Side-chain swaps in a minibinder against a fungal profilin

The target was profilin from Basidiomycota, a small actin-binding protein.

Target sequence: MSWQAYVDTNLVGSGKVSKAAILGQQGGIWAQSAGYNLSQEEQNNLIKIHSDPSNAQANGVRAQGQKFLTIRADDRSVYGKKQADGIIIVKTKQAILVAEYAHPTQPGEATKVVEELADYLISVGY

Starting binder, 75 residues: LPNTPKERRRLRRRRIFNTLLAYLIAYFKATNDLDFFIENNPGEADDGDRKLLAEMEKGLEEFVKFLEDFEDTID

Modelled complex:
Amino acid sequence: MSWQAYVDTNLVGSGKVSKAAILGQQGGIWAQSAGYNLSQEEQNNLIKIHSDPSNAQANGVRAQGQKFLTIRADDRSVYGKKQADGIIIVKTKQAILVAEYAHPTQPGEATKVVEELADYLISVGY
Amino acid sequence: LPNTPKERRRLRRRRIFNTLLAYLIAYFKATNDLDFFIENNPGEADDGDRKLLAEMEKGLEEFVKFLEDFEDTID
């Protein structure tokens, strides 16, 4: 399955994720949903976000110029909220999964989809 | 070190915000723990548990909005 197929089928196609991207930890967008445009600064910040969880809590998470309050941050998973919408950023061995969800999707529905894909990618070496 | 009353006030409000954010983080964890329990124990979970989860999810959204508004007043 291609990187674009993970975004289009497993993430957006689940019906629980409205926008998604997969970033390489060494840089570059491996895949992204249509219209989901992360700036280079946002990509750089997302790639390193798990290495300094305290910074994510203090400064929030930015994607497409929007700020999300950080409600969880550790060495694998960072979750942010903006009103009823949210963002989920999960680290694998080689990639960073970035997914947004929107009302009425609840955080647990979206985080399950993203974390399960992350588990799979890790199990096959990515 | 901050030297002005405005800088001291901003720092004080930031500390209060960070404390409240820590409570939001704990609230979110509790919501996830209940969601996980319900998902993995469908025979044991009852309608009260499902109603509690829905109420907690609504409360989470309200708490997020409050903190967004509060943060806007700090700077």

The site on profilin spanned strands bearing Leu69, Ile71 and Tyr79 among the basic Lys67, Arg72 and Lys81. Around these lay the helical Gln57, a loop at Gln83 and Ala84, and a stretch from Gln106 to Lys112 that ran into a helix. The binder faced this surface with two helices.

All structures and outcomes here were computed rather than measured, with each design judged at its predicted interface. Every variant was made from the best design so far, called the parent, and compared with it.

1. L21F replaced a helix 1 leucine that only grazed target Gln57 and Thr70. The swap greatly weakened predicted binding. The variant could not be placed reliably on profilin, so its contacts were unknown. A rigid aromatic ring may have been too bulky beside these polar residues.

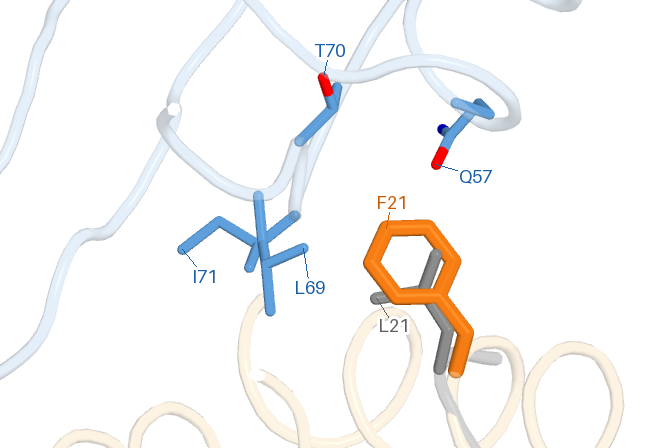
L21F, with the old side chain in gray, the new one in orange, and target Gln57, Leu69, Thr70 and Ile71 in blue. Here and below, any dashes link polar atoms that lie close in one sampled model; the text goes by what most predictions agree on, which may be fewer bonds.

2. E68P changed a helix 2 glutamate that lay against target Leu69, Lys82 and Gln83 and hydrogen-bonded to the Gln83 backbone. In predicted binding, the advantage went to the parent by a wide margin. No dependable bound arrangement emerged. Proline cannot supply that side-chain hydrogen bond and, lacking a backbone NH, probably disturbed the helix too.

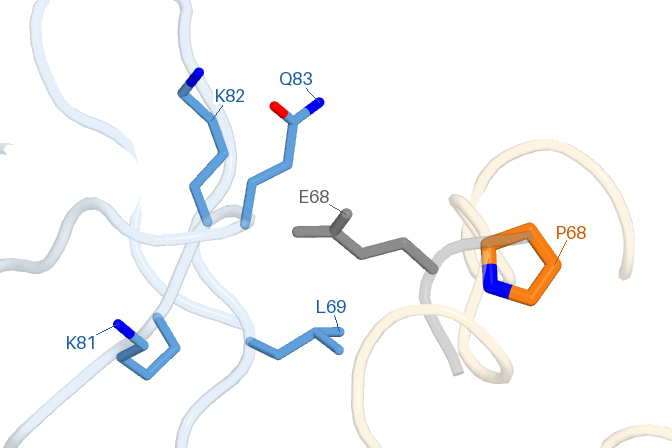
E68P laid onto the parent's pose, near target Leu69, Lys81, Lys82 and Gln83.

3. E39K reversed the charge of a helix 1 glutamate that formed a salt bridge with target Lys112. It made for a worse predicted binder, and its position on the target was uncertain. Repulsion between the two lysines was possible, but there were no trustworthy contacts to show that charge was the cause.

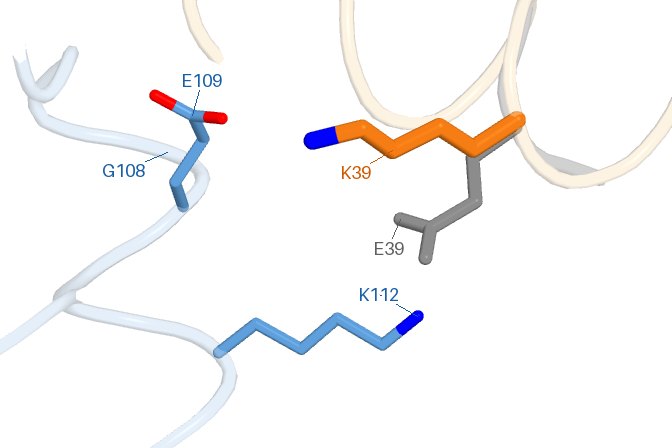
E39K laid onto the parent's pose, near target Gly108, Glu109 and Lys112.

4. E39Q neutralized the same partner of target Lys112, while L60W enlarged a helix 2 leucine that brushed target Pro107. With both swaps, the modelled complex weakened sharply and had no well-defined geometry. The tryptophan may have crowded the interface, but its effect could not be separated from that of the lost charge.

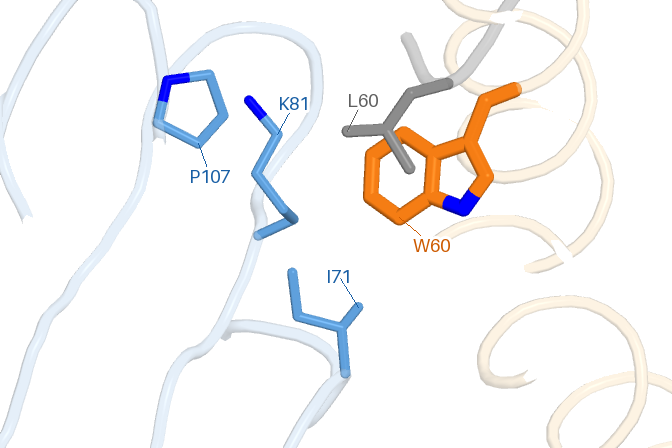
L60W with target Ile71, Lys81 and Pro107.

5. E39R put arginine in place of the glutamate paired with target Lys112. Following this swap, predicted binding was essentially unaltered, and the parent was kept. Arg39 lost the salt bridge and only skimmed target Gly108 and Glu109. The bridge therefore seemed dispensable, and positive charge alone could not account for the lysine result. The contacts did not explain why the two basic residues differed.

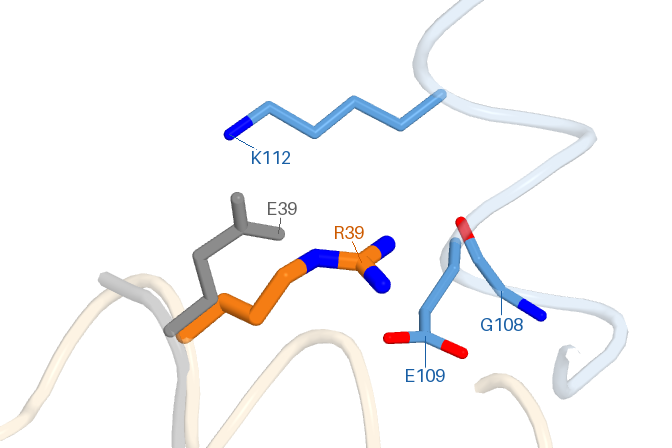
E39R with target Gly108, Glu109 and Lys112.

6. L21F, beside target Gln57 and Thr70, was combined with F28Y, which added a hydroxyl to a helix 1 ring resting on target Ile71, Tyr79 and Pro107. The pair severely weakened predicted binding and left the binder's placement unresolved. L21F alone had been very costly, so the result said little about tyrosine at position 28.

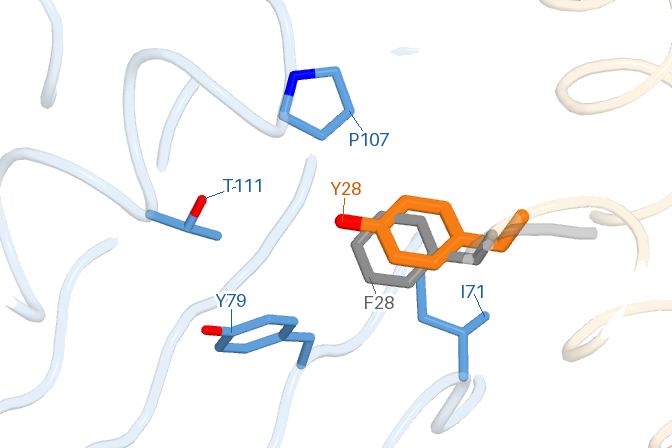
F28Y with target Ile71, Tyr79, Pro107 and Thr111.

7. L67Y replaced a helix 2 leucine in marginal contact with target Leu69. Set against the variant, the parent held a large advantage in predicted binding. No reliable complex was obtained. There may have been too little room for tyrosine, or no partner for its hydroxyl.

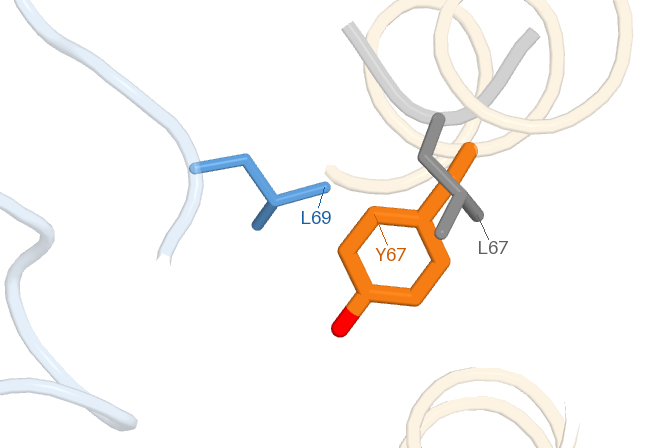
L67Y with target Leu69.

8. L21Q put a polar amide where leucine had lightly touched target Gln57 and Thr70. Against profilin, it made for a far better predicted binder, which became the parent. Gln21 settled against Gln57 and hydrogen-bonded to the Thr70 backbone. Binder Ile25 also gained contact with target Thr70, and binder Phe28 with target Arg72. Unlike leucine or phenylalanine, glutamine can satisfy an exposed backbone group, which probably seated helix 1 more closely.

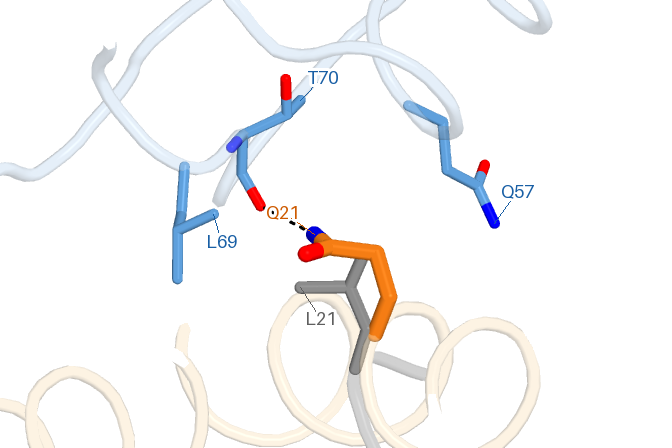
L21Q with target Gln57, Leu69 and Thr70.

9. E57Y changed a helix 2 glutamate that leaned on target Gln106. Owing to this swap, the modelled complex strengthened, and the tyrosine was carried forward. Binder Tyr57 kept the Gln106 contact, reached target Pro107 and hydrogen-bonded to the backbone of target Gly108. Aromatic rings fit well against proline, so the gain plausibly came from combining a flat surface with a polar tip.

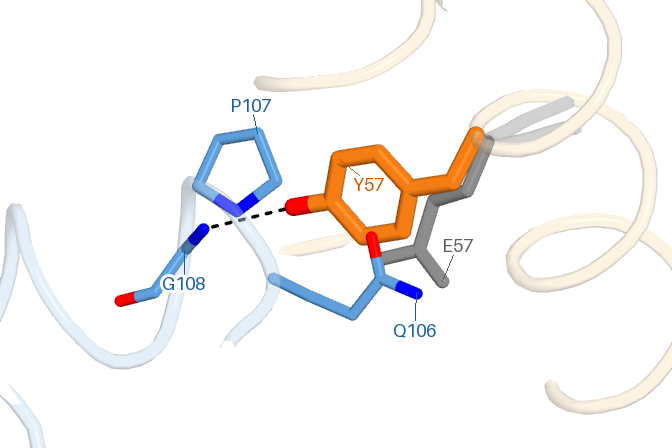
E57Y with target Gln106, Pro107 and Gly108.

10. I25Y enlarged a helix 1 isoleucine nestled among target Gln57, Thr70 and Ile71. Following the swap, predicted binding was much reduced. Tyr25 met target Ile71 and Arg72 instead. Binder Gln21, Phe28 and Glu68 lost their packing with target Gln57, Arg72 and Leu69, respectively, although Gln21 gained a hydrogen bond to the Gln57 backbone and binder Leu67 reached Leu69. The ring seemed to have pushed the binder out of its close fit.

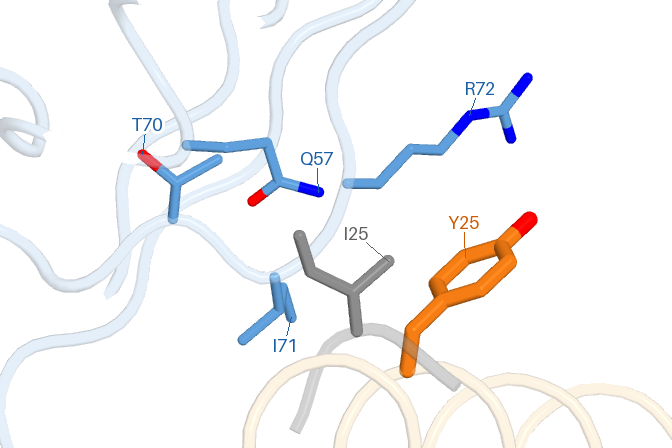
I25Y with target Gln57, Thr70, Ile71 and Arg72.

11. D35H replaced a helix 1 aspartate that scarcely reached target Gly108, and E61D shortened a helix 2 glutamate lying on target Ala84. Together they improved predicted binding, and both entered the parent. His35 rested against Gly108, while Asp61 kept Ala84 and formed a salt bridge with target Lys81. Binder Phe36 also came against target Gly108 and Lys112, and binder Leu60 against Lys81. Either the ring covering the glycine or the new charge pair could have helped, but neither swap was tested alone.

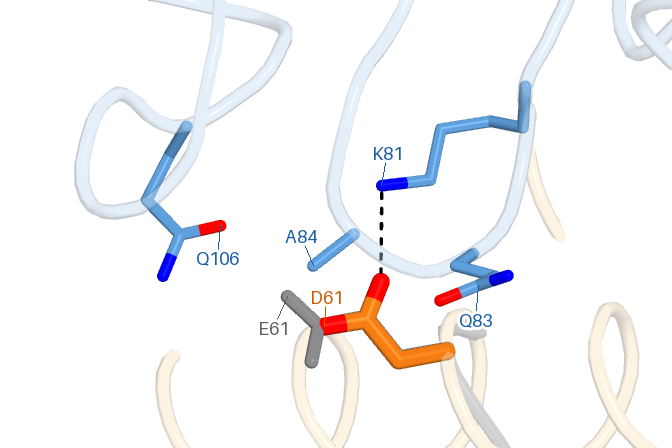
E61D with target Lys81, Gln83, Ala84 and Gln106.

12. L24Y enlarged a helix 1 leucine that sat on target Ile71, and H35N removed the ring next to target Gly108. The comparison of predicted binding strongly favored the parent. Tyr24 still met Ile71, but Asn35 hardly reached Gly108. Binder Phe17 and Gln21 picked up target Leu69, and Gln21 traded its packing with target Gln57 for a hydrogen bond to that residue's backbone. Binder Ile25 lost target Thr70, and binder Phe28 lost target Arg72. This suggested that helix 1 had shifted, though either swap could have contributed.

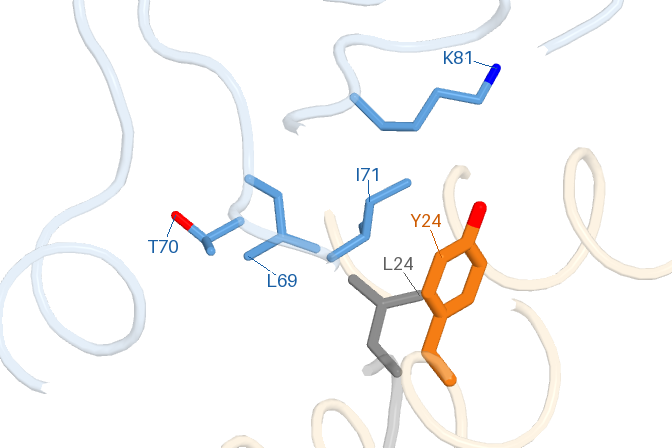
L24Y with target Leu69, Thr70, Ile71 and Lys81.

13. F36D exchanged a helix 1 phenylalanine touching target Gly108 and Lys112 for a small acid. It made for a virtually unchanged binder in the prediction and was not kept. Asp36 had no consistent contact with profilin, not even with Lys112. The phenylalanine's packing apparently contributed little.

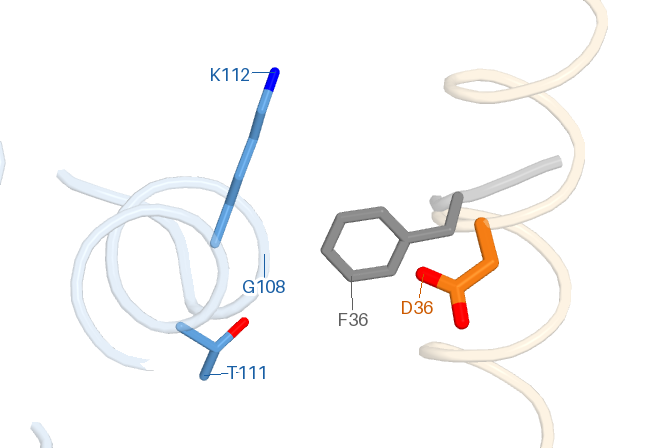
F36D with target Gly108, Thr111 and Lys112.

14. I25V trimmed one carbon from the isoleucine contacting target Gln57, Thr70 and Ile71. The modelled complex held about as well as before, and the parent stayed. Val25 retained Gln57 and Ile71 but let go of Thr70. Taken with I25Y, this suggested a space suited to compact, branched side chains, more tolerant of slight shrinkage than of a large ring.

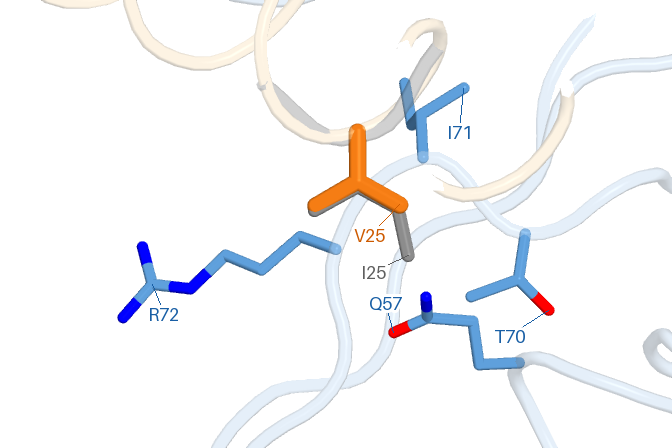
I25V with target Gln57, Thr70, Ile71 and Arg72.

15. V64T introduced a hydroxyl at a helix 2 valine that lay against target Lys81. After the swap, predicted binding was about the same, and valine was retained. Thr64 touched target Lys81 and Lys82, and binder Glu68 gained Lys82, while binder Phe28 lost target Pro107. Threonine has nearly the shape of valine, which probably sufficed beside these lysines.

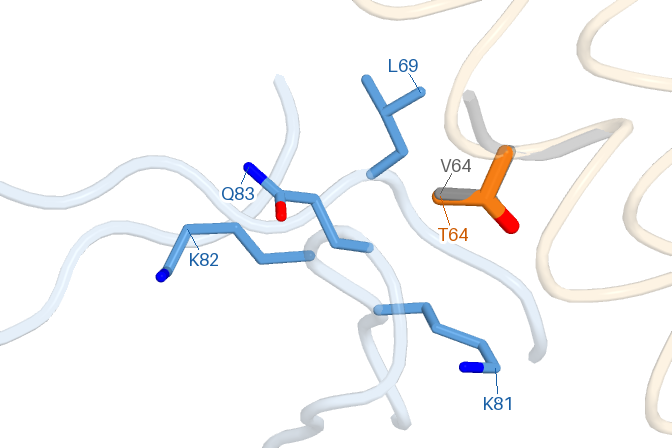
V64T with target Leu69, Lys81, Lys82 and Gln83.

16. F28I removed the ring spanning target Ile71, Arg72, Tyr79 and Pro107, and F36G removed the side chain on target Gly108 and Lys112. The two swaps greatly weakened predicted binding. Ile28 reached only Ile71, and Gly36 made no lasting contact. Binder Phe17 and Gln21 gained target Leu69 as binder Glu68 lost it, and binder Ile25 lost target Thr70. Since F36D had been tolerated, loss of the Phe28 ring was a plausible cause, but glycine could also have loosened helix 1.

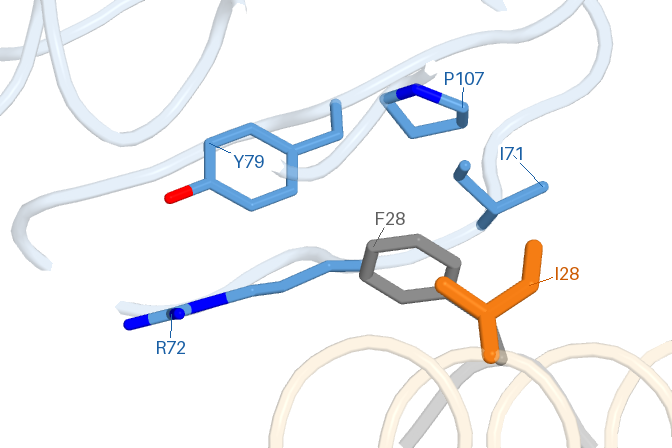
F28I with target Ile71, Arg72, Tyr79 and Pro107.

17. A22S changed a helix 1 alanine just within reach of target Gln57, and E71D shortened a helix 2 glutamate salt-bridged to target Lys67. Variant and parent were roughly tied in predicted binding, so neither swap was kept. Ser22 remained at the fringe of Gln57, and binder Asp71 preserved the bridge, perhaps because the flexible lysine could adjust to a shorter acid.

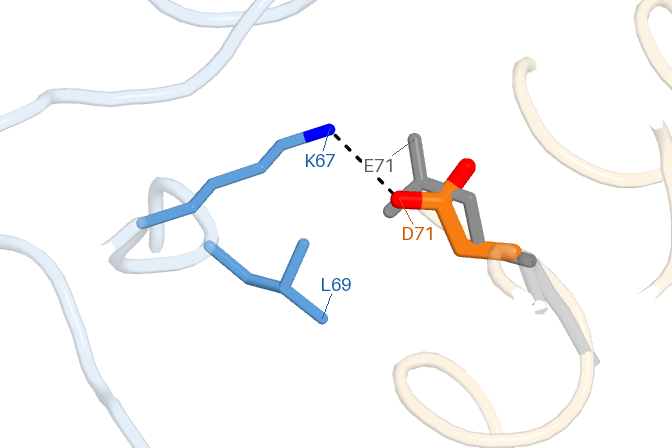
E71D with target Lys67 and Leu69.

The best design overall came from variant 11 and carried L21Q, D35H, E57Y and E61D. It was predicted to bind far better than the starting design, and its interface was modelled with confidence.

Final sequence: LPNTPKERRRLRRRRIFNTLQAYLIAYFKATNDLHFFIENNPGEADDGDRKLLAEMYKGLDEFVKFLEDFEDTID

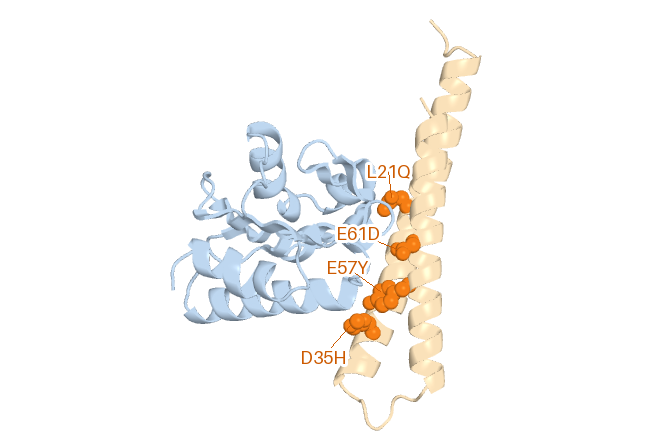
The whole final complex, with profilin in pale blue, the binder in pale orange, and side chains that differ from the start as orange spheres.

On binder helix 1, the predictions favored a close-fitting nonpolar patch over target Ile71: leucine at 24, isoleucine or valine at 25, and probably phenylalanine at 28, which also reached target Arg72, Tyr79 and Pro107. The clearest gains came from side chains that both packed against the target and hydrogen-bonded to its backbone, namely binder Gln21 at target Thr70 and, on helix 2, binder Tyr57 at target Gly108.

Binder His35 over target Gly108 and Asp61 opposite target Lys81 were favored as a pair. Helix 2 also retained Glu68 against the target's Gln83 loop, and accepted valine or threonine at 64 and either acid at 71, facing target Lys67. Binder positions 36 and 39 could give up their contacts at little predicted cost, although lysine at 39 was disfavored. The predictions argued against proline at 68 and against aromatic bulk at 21, 25 and 67. The same caution may apply at 24 and 60, where larger rings were tried only alongside another swap.